Sequential Mutations in a Two-Helix Minibinder Modelled Against the Pilus Assembly Protein PilZ

The target was the pilus assembly protein PilZ from Bacillota, in a sequence that may represent one domain of it: MAQEILRVTQKLDIIEEDPETLKKDIYFSRVEDVGAESVLITTPFRRGFYLPPRIGRLIAVRVVADKIPYMFKANLLRYRAEQIPLWEISKPVSFYKIQLRENVRLDISLGVSLEVLTASEETKAIRTLTRDISAGGIQVVLVNPLPIGTVVKATVTLGADFVLETQGTVIRLMPPLPPLDKYFAGIQFAELDPPTKQKIIRFIFAKQAELRMKEKEWFC
The starting binder was a 64-residue minibinder: NPHEEYKEQLGAEYERLFSEFDRVFERFEQPDVSPEERQELLDQLEELQEQFDELLRKIREANQ

Predicted structure:
């Protein structure tokens, strides 16, 4: 599966960040061959300039596979000046998806328990519902407002298979949606590890697909 | 005023559902819940969640 992301003729973007300006330059390359232990690419090129071939150089590479952008890092192992200038780079061990999909949001009411973290050891849990969920956070219904900056331990029930337990911070507090006299609070999750983010994203897509199937089956 | 009465009805129904949710969810969180009771509580919570989603949709429409 990881090897199917890198295929001969696949276009690559080599992203170079200037350490002084923090500006990112993009050099263009292409996969010429995928070996057992290394990948052969065209020398990265931008506006008439080749990227200098410093052996051992760590490069950040962006590739689009099946319309999904991924990032990986690799080292320049060797360069070859045959018919065209080529770089032999280390084979990537892992790929990282670019974050656009992590912002998918689903409007849904899920059971959630909030424990406000204080200096006091006795903290009463707030039992409420989400208004929406994404991989980065939730919006919840509150009877009593929580100040912006409040840190909570959130326990969100994502069906029978998965209960998310994580720390979050109140980043937004909104007046109630009439005729309700309850507040809506935006809670941003602390940095979640990639497997946990993936589970939330899969839940969102599965729920959306389930809703479409139900609408289709009812023949309204 | 029928429009205002409808809105008050929606708010009252939301409060009723919220009270029922709180009762069921509080029981669901208890450590002594049996596997059979836990499944029944999950079914109740799922039904309540669907009712909340529909009611919130109605509230948003009434405010537009």
């Amino acid at each position: 599966m990881a090897q199917e992301i890198l295929r001969v003729t696949q276009k690559l973007d080599i992203i170079e960040e200037d350490p002084e300006t923090l500006k990112k330059d993009i050099y263009f390359s292409r996969v010429e061959d995928v070996g057992a232990e290394s990948v052969l690419i065209t020398t990265p090129f931008r506006r008439g300039f080749y990227l200098p071939p410093r052996i051992g150089r760590l490069i950040a590479v962006r590739v689009v596979a099946d319309k999904i952008p991924y990032m990986f890092k690799a080292n320049l192992l060797r360069y070859r000046a045959e018919q065209i200038p080529l770089w032999e780079i280390s084979k990537p061990v892992s790929f990282y998806k670019i974050q656009l999909r992590e912002n998918v949001r689903l409007d849904i009411s899920l059971g959630v328990s909030l424990e406000v973290l204080t200096a006091s050891e006795e903290t009463k849990a707030i039992r409420t519902l989400t208004r929406d969920i994404s991989a980065g956070g939730i919006q919840v219904v509150l009877v009593n407002p929580l100040p912006i900056g409040t840190v909570v331990k959130a326990t969100v029930t994502l069906g029978a298979d998965f209960v998310l337990e994580t720390q979050g911070t109140v980043i937004r507090l909104m007046p109630p949606l009439p005729p309700l006299d309850k507040y809506f609070a935006g809670i941003q999750f602390a940095e979640l590890d990639p497997p946990t983010k993936q589970k939330i994203i899969r839940f969102i897509f599965a729920k959306q697909a389930e809703l479409r199937m139900k609408e289709k089956e009812w023949f309204c | 005023n029928p429009h205002e009465e409808y809105k008050e009805q929606l708010g009252a129904e939301y409060e009723r559902l919220f009270s029922e949710f709180d009762r069921v969810f509080e029981r669901f969180e208890q450590p002594d819940v049996s596997p059979e009771e836990r499944q029944e509580l999950l079914d109740q919570l799922e039904e309540l969640q669907e009712q909340f989603d529909e009611l919130l949709r109605k509230i948003r429409e009434a405010n537009q």

The structures and binding effects described here were all computed; none was measured in an experiment. Two binder helices lay across a target surface built mainly from strands. Its nonpolar parts included Leu110, Gly111, Val112, Leu129, Val141 and Val143, with Pro179 and Leu180 on a neighbouring loop. Charged target residues surrounded them: Arg127, Arg131, Asp161, Asp181, Lys182, Lys207, Glu210 and Lys214. In the starting model, binder helix 1 placed Phe18, Phe21 and Phe25 along the strands, while helix 2 contributed Leu42, Phe52, Asp53 and Ile59. Each trial below was built on the current lead, which changed only when a variant was predicted to be better.

The first trial tested p.Phe18Arg in helix 1. Phe18 had packed against target Thr128, Leu129 and Lys182. The variant came out behind in the prediction, and the lead was retained. No reliable placement was obtained for Arg18, but a positive charge near Lys182, in place of an aromatic ring, probably suited the site poorly.

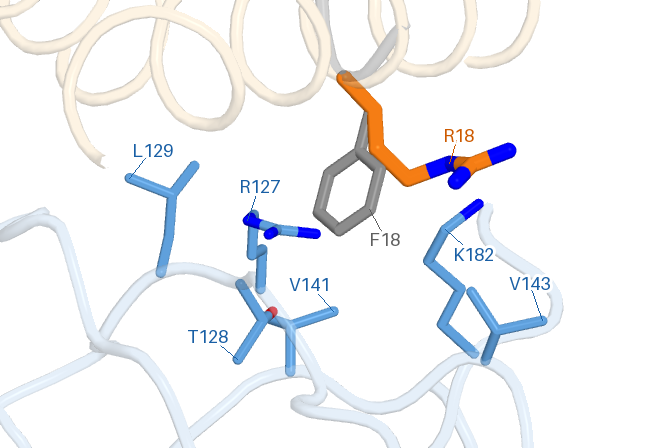
Close-up of p.Phe18Arg laid onto the earlier design's pose, with the old side chain gray, the new one orange and target residues, including Leu129 and Lys182, blue. Only one of the repeated predictions is pictured each time, with dashes for its possible hydrogen bonds; the description keeps to bonds found in a majority of the models.

The next trial made p.Phe25Leu, also in helix 1, where the ring had packed on target Gly111, Val112, Ser113 and Arg127. The prediction barely moved, and the mutation was not carried forward. The new contacts could not be assigned with confidence; leucine perhaps kept enough nonpolar character to stand in for phenylalanine.

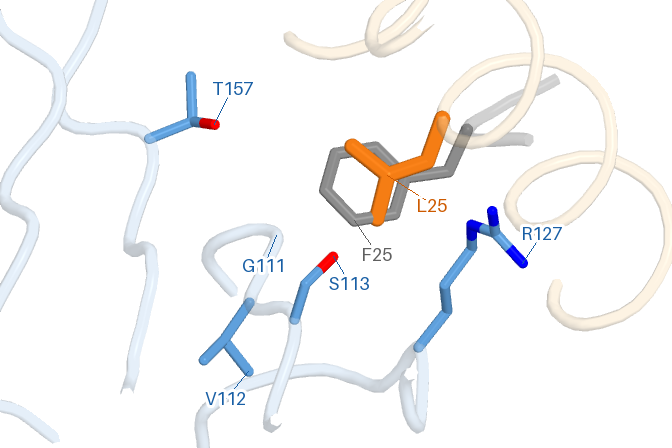
Close-up of p.Phe25Leu with target residues Gly111, Val112, Ser113, Arg127 and Thr157.

Two mutations were then combined: p.Tyr14Lys in helix 1 and p.Ile59Ala in helix 2. Tyr14 had packed on target Leu180, and Ile59 on Leu177, Pro179 and Leu180. The pair was a poorer predicted binder, so the lead stood. Neither new side chain was placed reliably. Both changes removed nonpolar bulk facing the same loop, a likely cause, though their separate effects were not resolved.

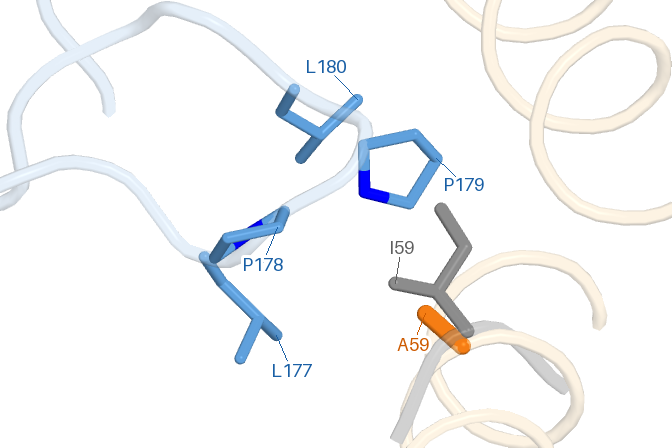
Close-up of p.Ile59Ala laid onto the earlier design's pose, with target residues Leu177, Pro178, Pro179 and Leu180.

The trial of p.Glu15Asn changed a helix 1 residue that had formed a salt bridge with target Lys182 while sitting close to the like-charged Asp181. The variant was far more likely to bind, by the model, and became the current lead. Asn15 hydrogen-bonded to both Asp181 and Lys182. Phe18 also gained packing on Val141 and Val143, while the salt bridge from binder Glu29 to Arg127 was lost. Relief of the repulsion from Asp181 probably outweighed the lost charge pairing with Lys182.

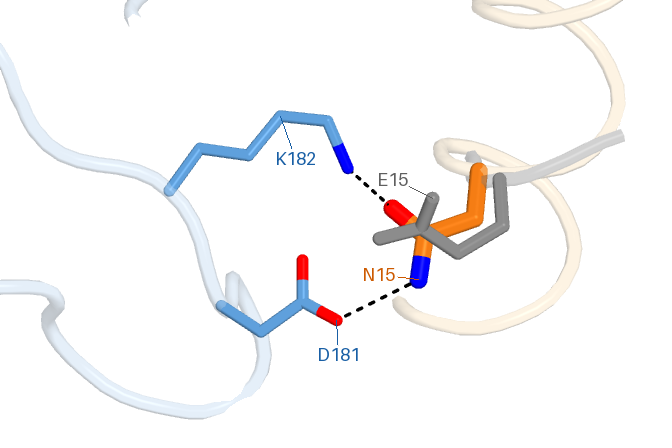
Close-up of p.Glu15Asn with target residues Asp181 and Lys182.

Next came p.Glu8Phe in helix 1 with p.Phe52Leu in helix 2. Glu8 had only grazed target Pro179, whereas Phe52 had packed on Ser109 and Leu129. The double variant fell far behind in the prediction and was dropped. Neither replacement had a dependable pose, so the contacts did not explain the size of the loss or show which mutation caused it.

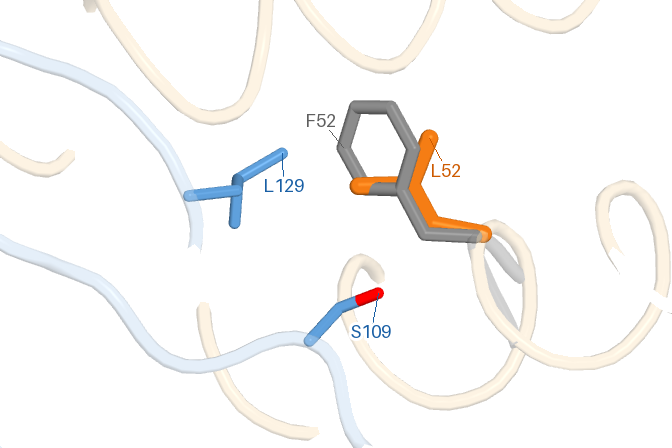
Close-up of p.Phe52Leu laid onto the earlier design's pose, with target residues Ser109 and Leu129.

A further helix 1 pair joined p.Phe21Met to p.Glu26Lys. Phe21 had packed on target Gly111, Thr128 and Leu129; Glu26 had both packed on Arg127 and paired with its charge. The modelled interface deteriorated sharply, leaving the lead unchanged. The new side chains were not confidently positioned. Lys26 would have set a positive charge near Arg127, a plausible part of the penalty, but the loss of the Phe21 ring could not be separated from it.

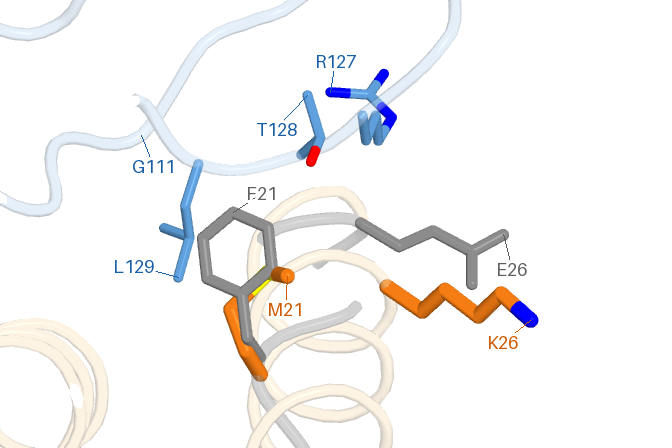
Close-up of p.Phe21Met and p.Glu26Lys with target residues Gly111, Arg127, Thr128 and Leu129.

The following trial replaced two helix 1 aromatics at once, with p.Phe18Ser and p.Phe21His. Phe18 now packed on target Thr128, Leu129, Val141, Val143 and Lys182, and Phe21 on Gly111, Thr128 and Leu129. The variant underperformed badly in silico and was rejected. No trustworthy pose emerged for either residue. Small or polar groups probably could not replace the nonpolar surface of two phenylalanines.

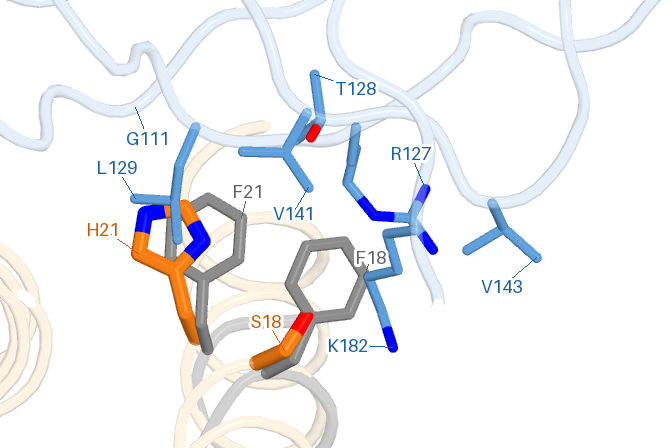
Close-up of p.Phe18Ser and p.Phe21His laid onto the earlier design's pose, with target residues including Leu129, Val141 and Val143.

Longer side chains of the same chemical type were tried in p.Asn15Gln and p.Asp22Glu, both in helix 1. Asn15 had hydrogen-bonded to target Asp181 and Lys182, and Asp22 had formed a salt bridge with Arg127. By the model, this version was much less likely to bind, and the lead was kept. The new contacts were unresolved. Since polarity and charge were conserved, the extra length was the likeliest problem, at one position or both.

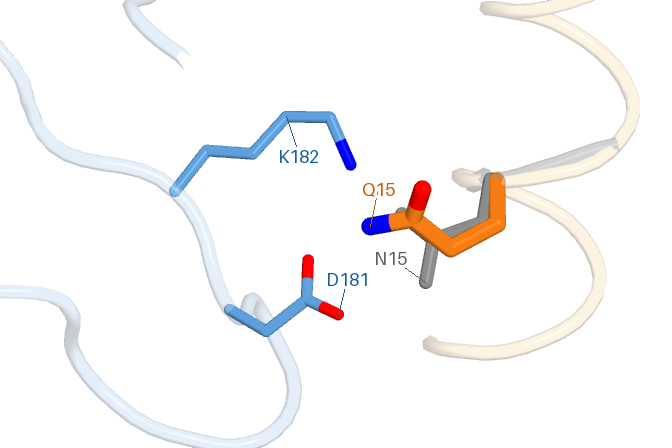
Close-up of p.Asn15Gln laid onto the earlier design's pose, with target residues Asp181 and Lys182.

In the next trial, p.Tyr14Val in helix 1 accompanied p.Phe52Ser in helix 2. Tyr14 had packed on target Leu180, and Phe52 on Ser109 and Leu129. The pair was a far poorer predicted binder and was not adopted. Neither new residue was placed with confidence, but both had lost an aromatic ring, so reduced nonpolar contact was a reasonable inference.

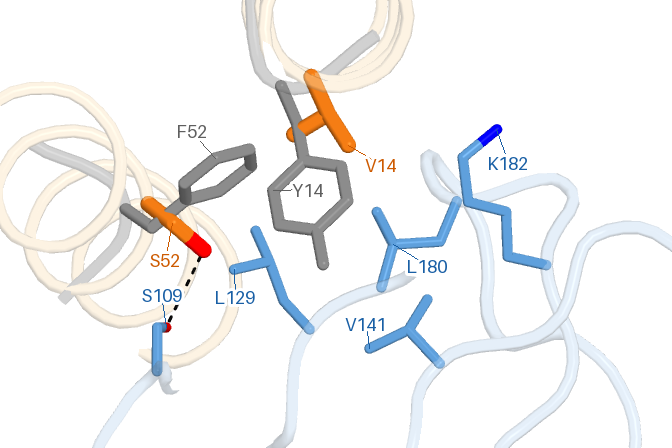
Close-up of p.Tyr14Val and p.Phe52Ser with target residues Ser109, Leu129, Val141, Leu180 and Lys182.

Then p.Phe25Val in helix 1 was paired with p.Glu50Asp in helix 2. Phe25 had packed on target Gly111, Val112 and Arg127, and Glu50 had bridged to Lys214. The computed result was far worse, and the lead remained in place. Val25 kept only the Arg127 contact, and Asp50 scarcely reached Lys214. Around them, Phe21 lost Gly111, Asp22 lost its salt bridge with Arg127 and Glu26 lost its packing there, although Glu29 regained a salt bridge to Arg127. Both replacements were shorter, which probably weakened the two contacts.

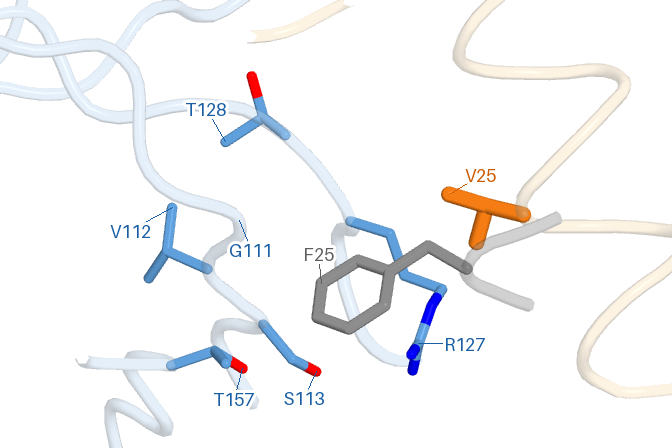
Close-up of p.Phe25Val with target residues Gly111, Val112, Ser113, Arg127, Thr128 and Thr157.

Another pair put p.Tyr14Val in helix 1 alongside p.Ile59Ser in helix 2. Tyr14 had packed on target Leu180, and Ile59 on Pro179 and Leu180. The variant came out far behind in the prediction, and the lead held. Poses for both new residues were uncertain. The likely reason was lost nonpolar bulk against the Pro179–Leu180 loop.

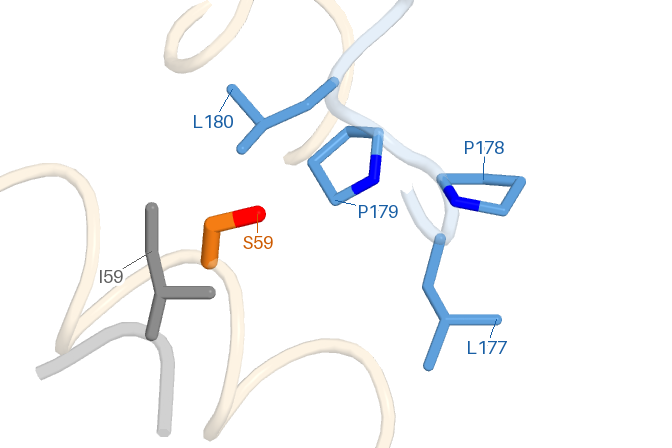
Close-up of p.Ile59Ser with target residues Leu177, Pro178, Pro179 and Leu180.

The trial after that combined p.Glu26Ala in helix 1 with p.Leu42Phe in helix 2. Glu26 had packed on target Arg127 and formed a salt bridge with it; Leu42 had packed on Ala160. The modelled interface improved, and both mutations entered the lead. Ala26 still packed on Arg127 without the charge pairing, Phe42 reached Thr157, Gly159 and Ala160, and binder Phe28 gained packing on Ala160. The larger ring at position 42 may have supplied the benefit, but the contribution of Ala26 was not isolated.

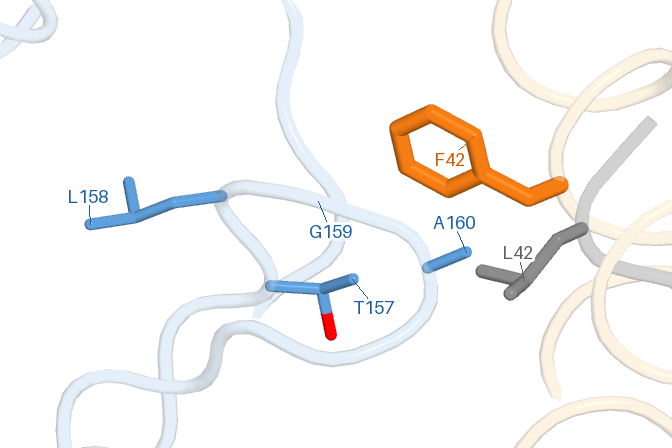
Close-up of p.Leu42Phe with target residues Thr157, Leu158, Gly159 and Ala160.

Two helix 2 mutations followed: p.Gln49Gly and p.Arg60His. Gln49 had packed on target Ser109 and hydrogen-bonded to its backbone, while Arg60 had no steady target contact. The double variant outperformed the lead in silico and replaced it. Yet Gly49 only brushed Ser109, and His60 gained no steady contact. The contacts therefore did not explain the gain.

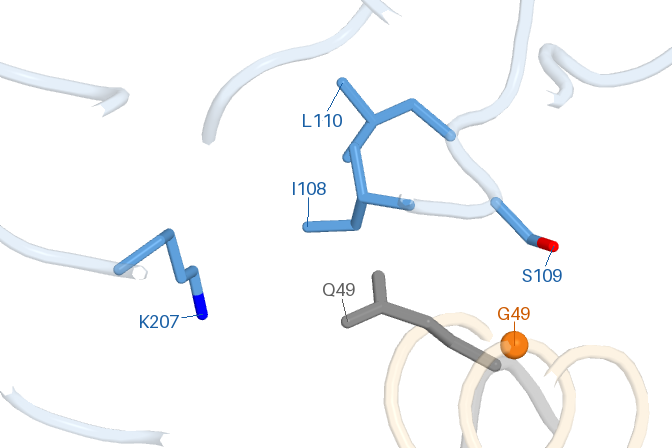
Close-up of p.Gln49Gly with target residues Ile108, Ser109, Leu110 and Lys207.

Helix 2 was changed again with p.Phe52Leu and p.Leu56Met. Phe52 had packed on target Leu129, and Leu56 had lain only at the edge of Arg131 and Leu180. The pair was a better predicted binder and became the current lead. Leu52 made only slight contact with Ser109 and Leu129, but Met56 packed on Arg131, Leu180 and Phe184, and binder Asp53 gained packing on Ile108. The longer methionine probably compensated for the smaller residue at position 52.

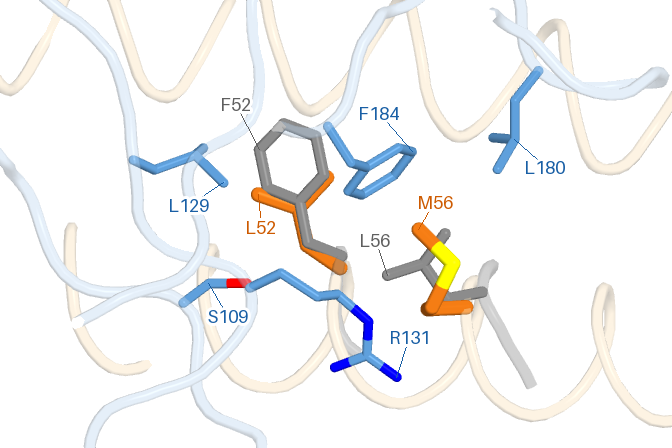
Close-up of p.Phe52Leu and p.Leu56Met with target residues Ser109, Leu129, Arg131, Leu180 and Phe184.

Helix 1 was revisited with p.Phe21Leu and p.Glu29Arg. Phe21 had packed on target Leu110, Gly111 and Leu129, and Glu29 had hydrogen-bonded to Ser113. The combination came out behind in the prediction and was set aside. Leu21 kept only Leu129, while Arg29 just touched Ser113 and Thr155. A new hydrogen bond from binder His60 to Arg131 did not offset the change. Lost ring contact and the missing Ser113 bond were both plausible causes.

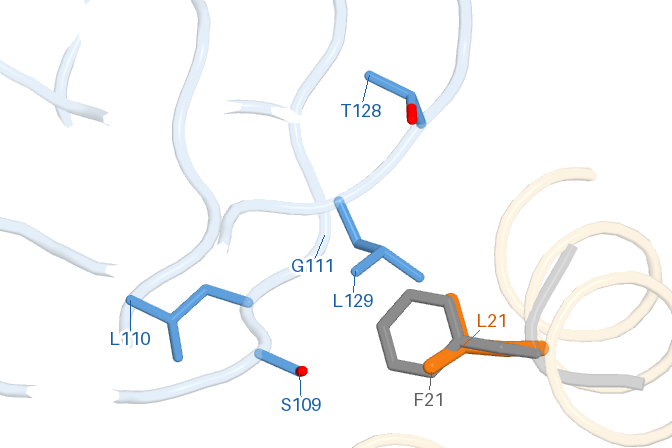
Close-up of p.Phe21Leu with target residues Ser109, Leu110, Gly111, Thr128 and Leu129.

The next pair was p.Gly11Tyr in helix 1 and p.Asp53His in helix 2. Gly11 had merely approached target Pro179. Asp53 had packed on Ile108 and hydrogen-bonded to both the side chain and the backbone of Ser109. The modelled interface deteriorated greatly, so the lead was kept. Tyr11 did pack on Pro179 and Leu180, but His53 packed on Asp107 instead of holding Ser109. Binder Lys7 also lost Pro179, and Asn15 lost its bond to Asp181. Loss of the Ser109 hydrogen bonds probably contributed.

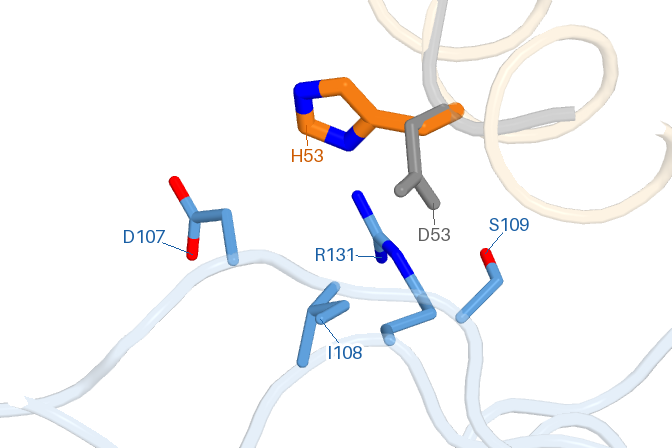
Close-up of p.Asp53His with target residues Asp107, Ile108, Ser109 and Arg131.

Helix 1 then received p.Tyr14Leu and p.Ala26Tyr. Tyr14 had packed on target Leu180, and Ala26 on Arg127. The variant was less likely to bind, by the model, and the lead was unchanged. Leu14 hardly touched Leu180, whereas Tyr26 still packed on Arg127. The weakened contact at position 14 was the clearest visible loss, though an effect of Tyr26 could not be excluded.

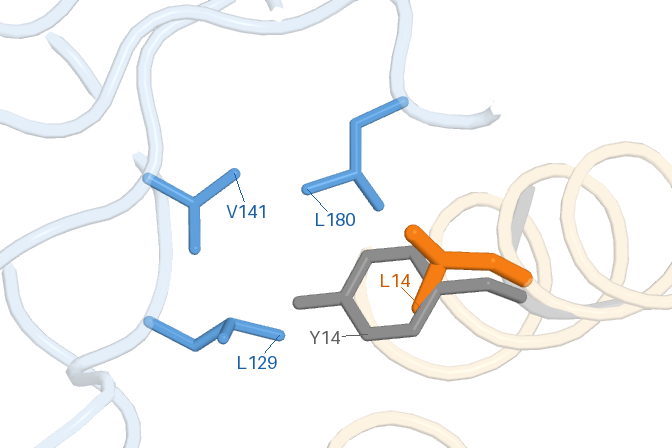
Close-up of p.Tyr14Leu with target residues Leu129, Val141 and Leu180.

One more trial joined p.Phe25Ile in helix 1 to p.Arg38Ser in helix 2. Phe25 had packed on target Gly111, Val112 and Arg127. Arg38 had formed a salt bridge with Asp161 and a hydrogen bond to the backbone of Ala160. The pair underperformed in silico and was not carried forward. Ile25 retained only Arg127, and Ser38 just grazed Ala160. Ala26 also lost its packing on Arg127, and Glu29 its bond to Ser113. Serine's lack of charge accounts for the lost salt bridge, probably one part of the decline.

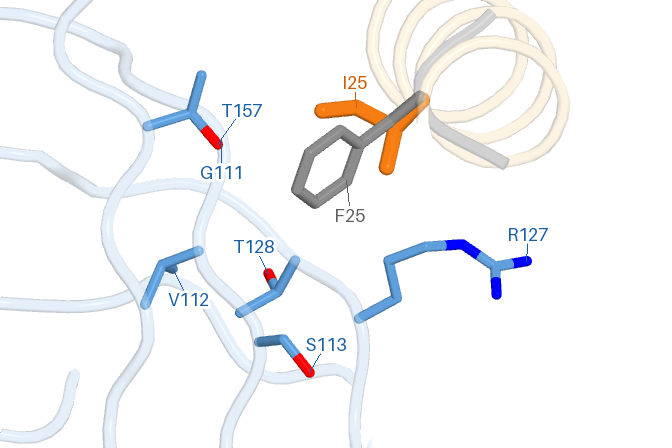
Close-up of p.Phe25Ile with target residues Gly111, Val112, Ser113, Arg127, Thr128 and Thr157.

The overall best design was therefore the lead carrying p.Glu15Asn, p.Glu26Ala, p.Leu42Phe, p.Gln49Gly, p.Phe52Leu, p.Leu56Met and p.Arg60His, predicted to bind far better than the starting binder: NPHEEYKEQLGAEYNRLFSEFDRVFARFEQPDVSPEERQELFDQLEELGEQLDELMRKIHEANQ

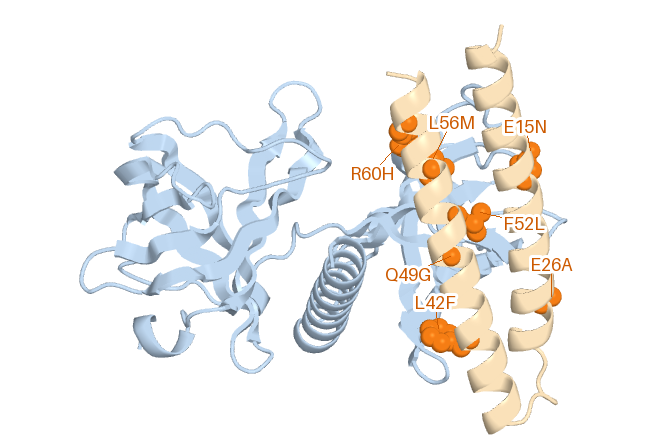
The whole final complex, with the target pale blue, the binder pale orange and the side chains that differ from the start shown as orange spheres.

For this target, the predictions favored a nonpolar core on helix 1, with phenylalanine at binder positions 18 and 21 against the strands around Leu129. Arginine at 18 was unfavorable on its own; the other losses at these positions came in pairs. Position 25 was less strict: leucine alone was nearly neutral, while valine and isoleucine lost only in combinations. Tyr14 and Ile59 were best left as nonpolar contacts for the Pro179–Leu180 loop, although every replacement there was tested with another change. On helix 2, Phe42 and Met56 extended the packing in designs that improved, and Leu52 was accepted alongside Met56 but not in its pairing with Phe8.

Polar positions called for matched chemistry and length. Asn15, beside Asp181 and Lys182, had the clearest support, since its gain came from a single mutation. The predictions also favored keeping Asp22 near Arg127, Arg38 near Asp161, Glu50 near Lys214 and Asp53 at Ser109, with less certainty because their replacements were never tested alone. Best avoided were an acidic residue at 15 facing Asp181, positive charge at 18 near Lys182 and, more tentatively, at 26 near Arg127, and small or polar substitutes for the buried aromatics.